# Mutating a minibinder against D-alanyl-D-alanine dipeptidase

Target, D-alanyl-D-alanine dipeptidase from a Pseudomonadota bacterium: MFSDANLPEPLVIQEIENPVRLVEINAADHIFFNPRYTSVRTIRAYTYDLLKQARRHLPENCHFVIYEAYRPMSAQVELWNGVVTRLSRQHPHLDVDSEELIAMCDVFAANPYRQGSGHQSGAAVDISLVDDNGTEYDMGGEVRGFDNTADFDCPEISAQARKNREILREALAKVGMVNYPSEWWHYSFGDRLWARLTGSKLAIFGKLDK

Starting minibinder: MEEEEEERAIRELRELAAQLDELAERRHSGDLSPEEQDRIDAQIDELHDAVIEIAFSYRGFRSPRFFFDRRDAER

Predicted starting complex, target first:
Amino acid sequence: MFSDANLPEPLVIQEIENPVRLVEINAADHIFFNPRYTSVRTIRAYTYDLLKQARRHLPENCHFVIYEAYRPMSAQVELWNGVVTRLSRQHPHLDVDSEELIAMCDVFAANPYRQGSGHQSGAAVDISLVDDNGTEYDMGGEVRGFDNTADFDCPEISAQARKNREILREALAKVGMVNYPSEWWHYSFGDRLWARLTGSKLAIFGKLDK
Amino acid sequence: MEEEEEERAIRELRELAAQLDELAERRHSGDLSPEEQDRIDAQIDELHDAVIEIAFSYRGFRSPRFFFDRRDAER
């Protein structure tokens, strides 16, 4: 199972004060959006441009479907607070702001008041594949299915699902986007996680709002 | 690495990132002539390559399989 605990922390260059260009995910671009997890359908303009270029590396009748790209600070705070509430109830002897409880929460969600999620930069996507009819490819697990099938290299998925995961990764690699190995659906370029996975000491895209 | 060299790389990357977003938005939203499209495409490719070069030449890091795959399709 992949762990990034020992990867060095990059310096994040682009921070909140820099202007950012978000665009909407639009089916006219043959890049689709599934609103299962969020109604926010915006993405960093450059990240969307990379996806448009990556499309030429997909097989015929194969298209990207995005489940989440940009996640506003308010949405990340809501996710975090939900985890804090749940774990606080499970551990009533710990104060809600204790280091021990916060460390447990970090396992389940990125802390928006610290490093945050790469989604907060608009440079990360939770992404899968669909055919021309909108039928999702078998990827061996659901997007955000946090079970053993979440690892990209999960040995228990079918041969077809493994091939489909490789189709996704190979297309996105052509444009410099990298997979987070613990989440087969998560890809990014230029954010904190991208820098950690590639060995760059500098991340060029950071959180877009406070 | 020297602190002045680091500061220069940071400032340069910040400027490149802003330009990439601006050009990508222009390409996304514009009624571009074929000539304008070619110019913007070349600019984005150049800036993307510059981001990679600065990120990895700063401290000498290399990650060949992630940063050269963008150009494999051109062969």

All structures and binding outcomes here were predicted by computation, and none was measured in an assay.

## Round 1: R14Q + S63A

R14Q + S63A was predicted to be harmless. In the binder's first helix, Gln14 still lay against target Ile13 but lacked the arginine's hydrogen bond to its backbone. Loop residue Ser63 had only grazed target Thr198. Neither lost contact seemed important, and the starting design remained the reference.

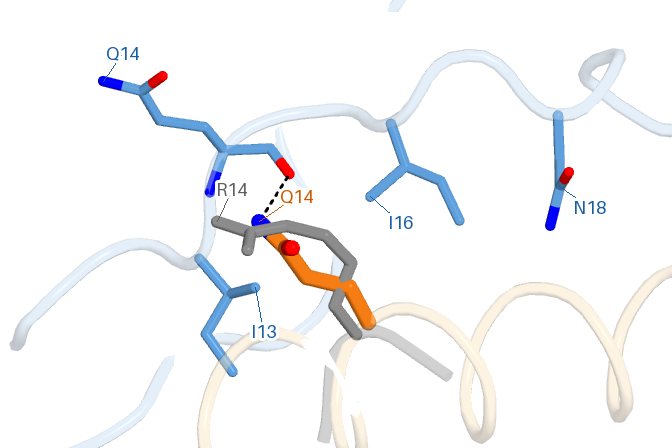
R14Q near target Ile13, Gln14, Ile16 and Asn18, with the old side chain gray, the new one orange and target residues blue. The close-ups each come from a single predicted structure, whose polar contacts are dashed; the text counts only contacts that most of the models share.

## Round 2: R14K + E22Y

With R14K + E22Y, predicted binding was essentially unchanged. Binder Lys14 traded the hydrogen bond to target Ile13 for a salt bridge with Glu17, while Tyr22 rested on target Arg21 as the glutamate had. Both positions appeared tolerant, and neither mutation was kept.

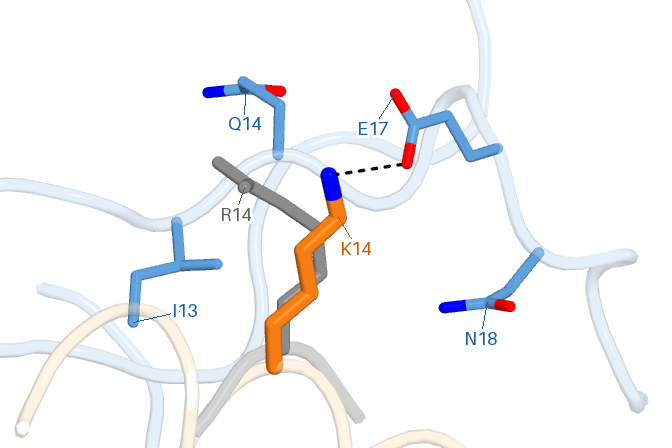
R14K beside target Ile13, Glu17 and Asn18.

## Round 3: H28Y + I44L

H28Y + I44L ranked better and became the reference. Late in the first helix, His28 had touched target Val23 and Tyr48 and hydrogen-bonded to Lys52. Tyr28 instead lay against Asp49 and Lys52, hydrogen-bonding to the aspartate. In the second helix, Leu44 preserved the contact with target Tyr46.

The binder shifted, and its Arg27 lost a salt bridge to target Asp49. The new hydrogen bond or a better leucine fit may have outweighed this, but the mutations were not tested separately.

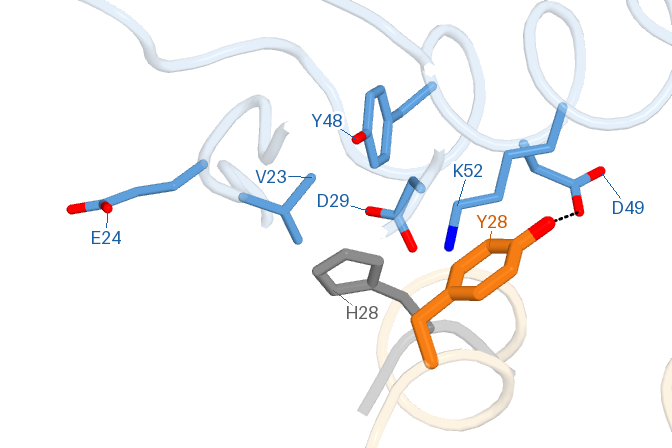
H28Y among target Val23, Tyr48, Asp49 and Lys52.

## Round 4: E22D + Y28Q

E22D + Y28Q was expected to reduce affinity sharply and was discarded. Binder Gln28 touched only target Tyr48, giving up the tyrosine's contacts with Asp49 and Lys52. Binder Asp22 formed a salt bridge with target Arg21, and the Arg27 bridge returned, yet these did not compensate. Since position 22 had already tolerated tyrosine, the smaller, polar side chain at 28 was the likelier cause.

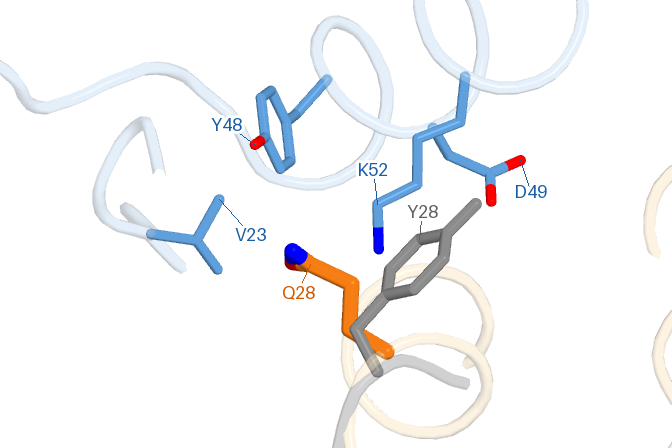
Y28Q with target Val23, Tyr48, Asp49 and Lys52.

## Round 5: L44W + F61W

Predicted binding was much weaker with L44W + F61W, so the reference stood. Where binder Leu44 had touched only target Tyr46, tryptophan also reached Asp49, Leu50 and Gln53 and hydrogen-bonded to Asp49. Loop position 61 merely brushed the target before and after.

The binder moved, and its first helix lost packing against target Ile204, Arg44 and Tyr46. A bulky ring at 44 may have gained local contacts by levering that helix out of place.

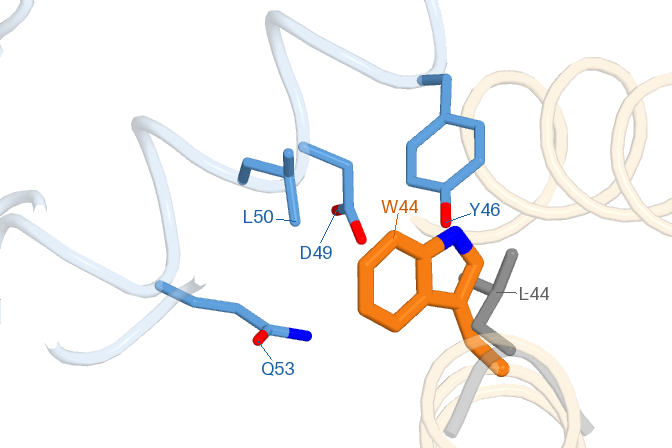
L44W against target Tyr46, Asp49, Leu50 and Gln53.

## Round 6: Y28M + V51A

Y28M + V51A was expected to give a far stronger binder and became the reference. Binder Met28 gave up the hydrogen bond to target Asp49 and settled against Val23, Ala45, Tyr48 and Lys52. A flexible, nonpolar chain plausibly suited this largely hydrophobic patch better than a rigid ring.

In the second helix, Ala51 still touched target Ile204 despite its smaller size. The binder repositioned, bringing its Leu20 onto target Phe205 and restoring the Arg27 salt bridge to Asp49. Either mutation, or both, could have driven the gain.

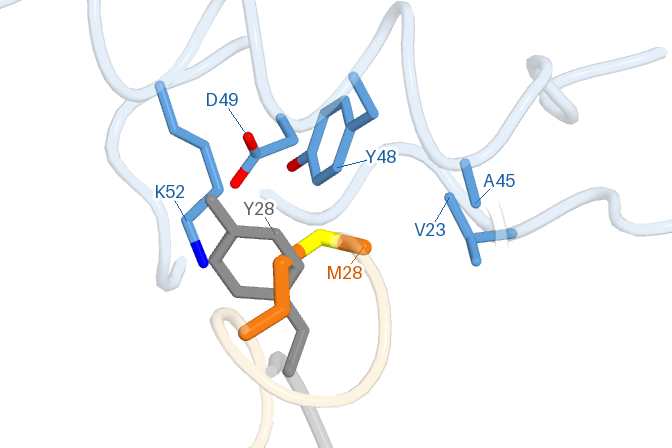
Y28M with target Val23, Ala45, Tyr48, Asp49 and Lys52.

## Round 7: R59Q + D69S

R59Q + D69S ranked about level with the reference and was not retained. Neither original residue, both in the binder's long C-terminal loop, had a persistent target contact. Gln59 gained none and Ser69 only skimmed target Gln115, so removing these charges altered little at the interface.

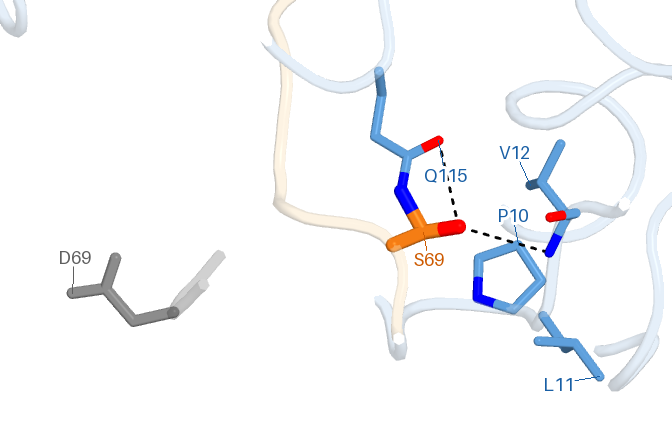
D69S near target Pro10, Leu11, Val12 and Gln115, with the old binder overlaid on the new pose.

## Round 8: L13I + Y58F

L13I + Y58F was predicted to be helpful and was adopted as the reference. In the binder's first helix, Ile13 kept the leucine's contacts with target Leu202 and Ile204. In the loop, Phe58 kept the tyrosine's contacts with target Leu11, Lys201 and Leu202.

With identical partners, the contacts did not explain the gain. Shedding a hydroxyl beside leucines, or a subtly better fit of isoleucine, may have contributed.

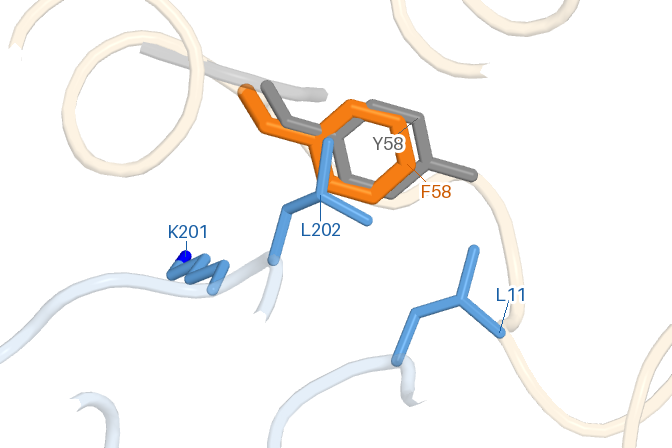
Y58F beside target Leu11, Lys201 and Leu202.

## Round 9: A51Q + E74S

A51Q + E74S ranked far worse and was dropped. Binder Gln51 lost the alanine's contact with target Ile204. In the tail, Ser74 lost the glutamate's salt bridge to target Arg192, backbone hydrogen bond to Ser117 and packing on Leu193.

The pose changed too, separating binder Ile52 from target Trp194. A longer polar residue at a hydrophobic contact and the loss of a charged anchor were both credible causes.

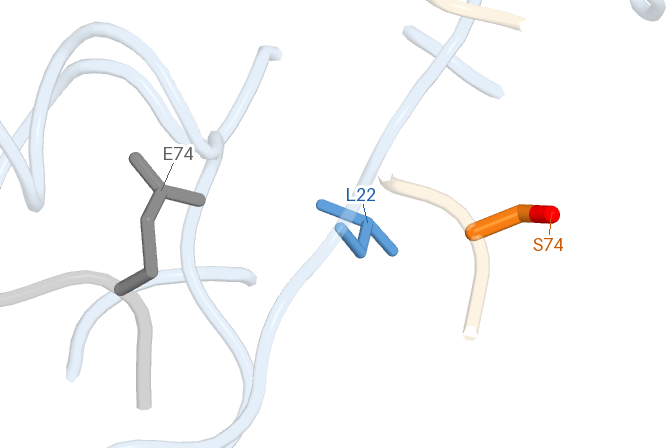
E74S with target Leu22, the old binder superimposed on the new pose.

## Round 10: E6R + D69S

E6R + D69S was expected to leave affinity about the same. Near the binder's N-terminus, Glu6 had no lasting contact and arginine just brushed target Leu11, while position 69 stayed free. Despite a shifted pose, both sites seemed peripheral, and the reference was unchanged.

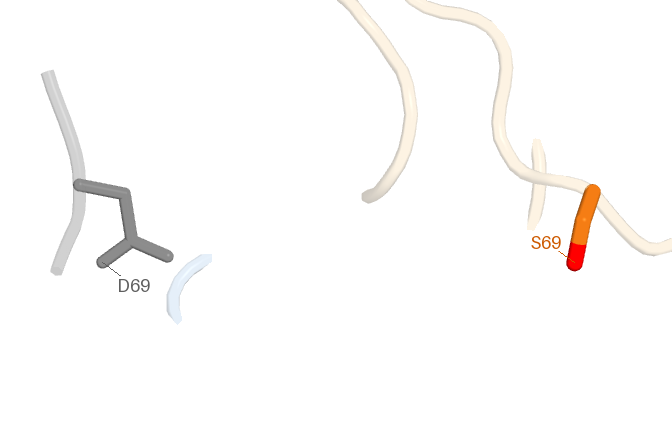
D69S, with the old binder overlaid on the new pose and no target residue near enough to draw.

## Round 11: E22A + R27E

E22A + R27E was predicted to be harmless, though it was not carried forward. Binder Arg27 had formed a salt bridge with target Asp49 and touched Gln53, whereas Glu27 placed a like charge near that aspartate. Position 22 only grazed target Arg21 in either form.

Binder Met28 also lost contact with target Ala45 and Lys52, while His48 regained packing on target Tyr46. The contacts left the neutral result unexplained, but it suggested that the salt bridge was dispensable.

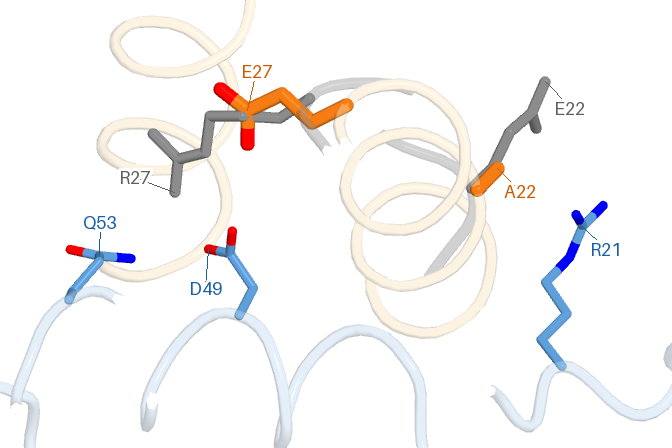
R27E and E22A with target Arg21, Asp49 and Gln53.

## Round 12: A55Q + F66V

Predicted binding was weaker for A55Q + F66V, and the pair was set aside. In the second helix, Ala55 had sat against target Trp194 and made backbone-to-backbone hydrogen bonds with Lys201 and Leu202. Gln55 touched Trp194, Ser200 and Leu202 but lost those bonds.

As the pose shifted, binder Ile52 left target Trp194 and Phe58 left Lys201. Loop position 66 had no stable contact either way, so the likelier explanation was that glutamine held the backbones apart.

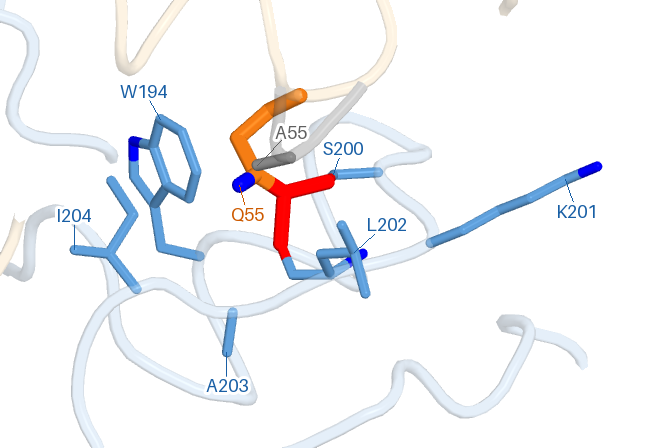
A55Q among target Trp194, Ser200, Lys201, Leu202 and Ile204.

## Round 13: R14K + S63A

R14K + S63A ranked much like the reference, which stayed in place. Binder Lys14 leaned on target Ile13 as arginine had, and position 63 remained out of contact. The pose moved somewhat, but the result matched the earlier tolerance at both sites.

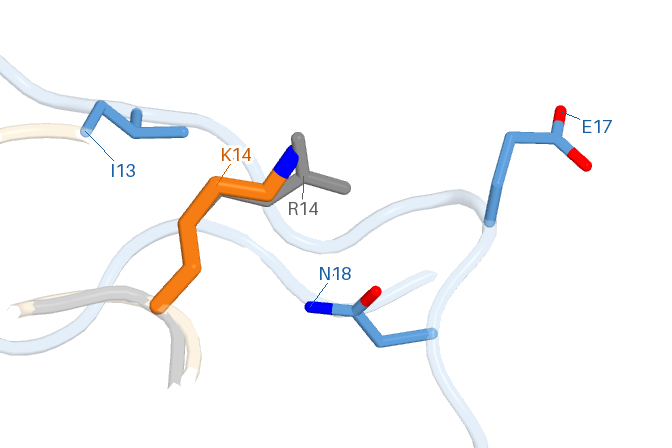
R14K near target Ile13, Glu17 and Asn18.

## Round 14: R71K + R75K

R71K + R75K made no clear difference to predicted binding and was not kept. Binder Arg71 had scarcely reached target Asp4 and Asp106. Terminal Arg75 had made backbone hydrogen bonds with target Gln76 and Ala110 and lain against Phe146. Neither lysine held a lasting contact, suggesting that these tail interactions added little.

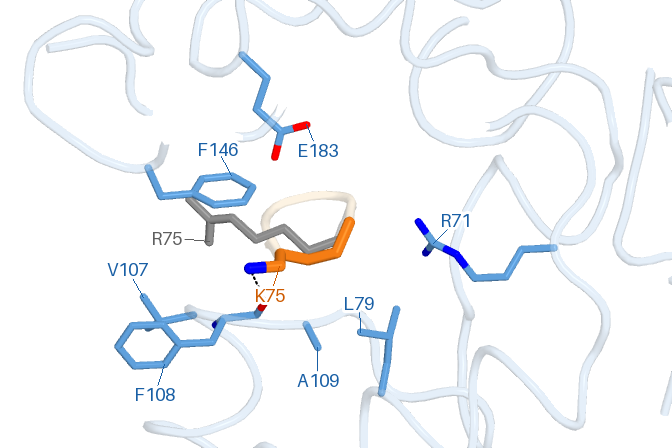
R75K near target Arg71, Ala109, Phe146 and Glu183.

## Round 15: A18M + M28L

A18M + M28L was expected to bind about as well as the reference and did not replace it. Binder Leu28 covered the same target residues as methionine (Val23, Ala45, Tyr48 and Lys52) and added Asp49, while position 18 made no steady contact. The patch apparently accepted either aliphatic side chain.

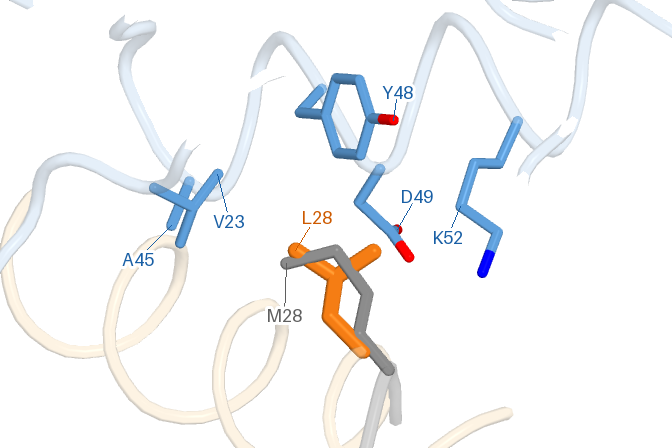
M28L against target Val23, Ala45, Tyr48, Asp49 and Lys52.

## The best design

The best design came from round 8 and ranked far better than the start, with a confidently predicted interface. Relative to the start, it carried L13I + H28M + I44L + V51A + Y58F.

Final sequence: MEEEEEERAIREIRELAAQLDELAERRMSGDLSPEEQDRIDAQLDELHDAAIEIAFSFRGFRSPRFFFDRRDAER

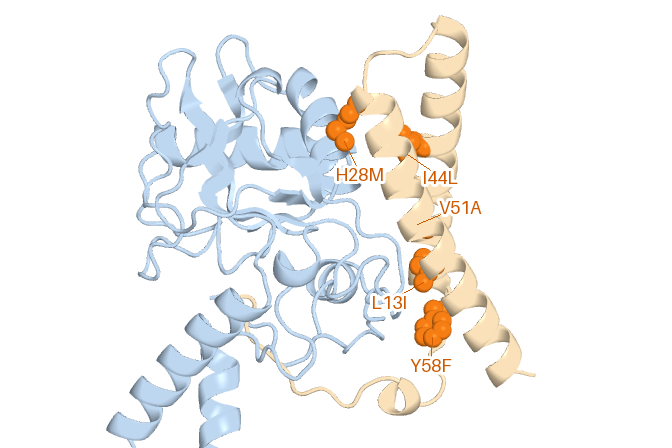
The final complex, with the target pale blue, the binder pale orange and side chains that differ from the start as orange spheres.

## What this target wants from a binder

The predictions favored well-fitted hydrophobic side chains, although paired mutations left individual contributions inferred. Binder position 28 did best with methionine or leucine against target Val23, Ala45, Tyr48 and Lys52, and leucine at 44 suited target Tyr46. Binder Ile13 and Phe58 were favored around target Leu202, as were small residues at 51 and 55, where alanine met target Ile204 and Trp194 and could let the backbones pair.

Among positions never mutated, the modelled interface used salt bridges from binder Asp21 and Glu25 to target Arg44 and Arg21, a hydrogen bond from binder His48 to target Tyr46, and packing of binder Ile52 on target Phe189 and Trp194. Binder Glu74, paired with target Arg192, also seemed prudent to retain.

The predictions argued against glutamine at binder positions 28, 51 or 55 and tryptophan at 44. Substitutions at 6, 14, 18, 22, 27, 59, 63, 69, 71 and 75 appeared tolerated, and extra contacts or salt bridges did not by themselves ensure stronger predicted binding.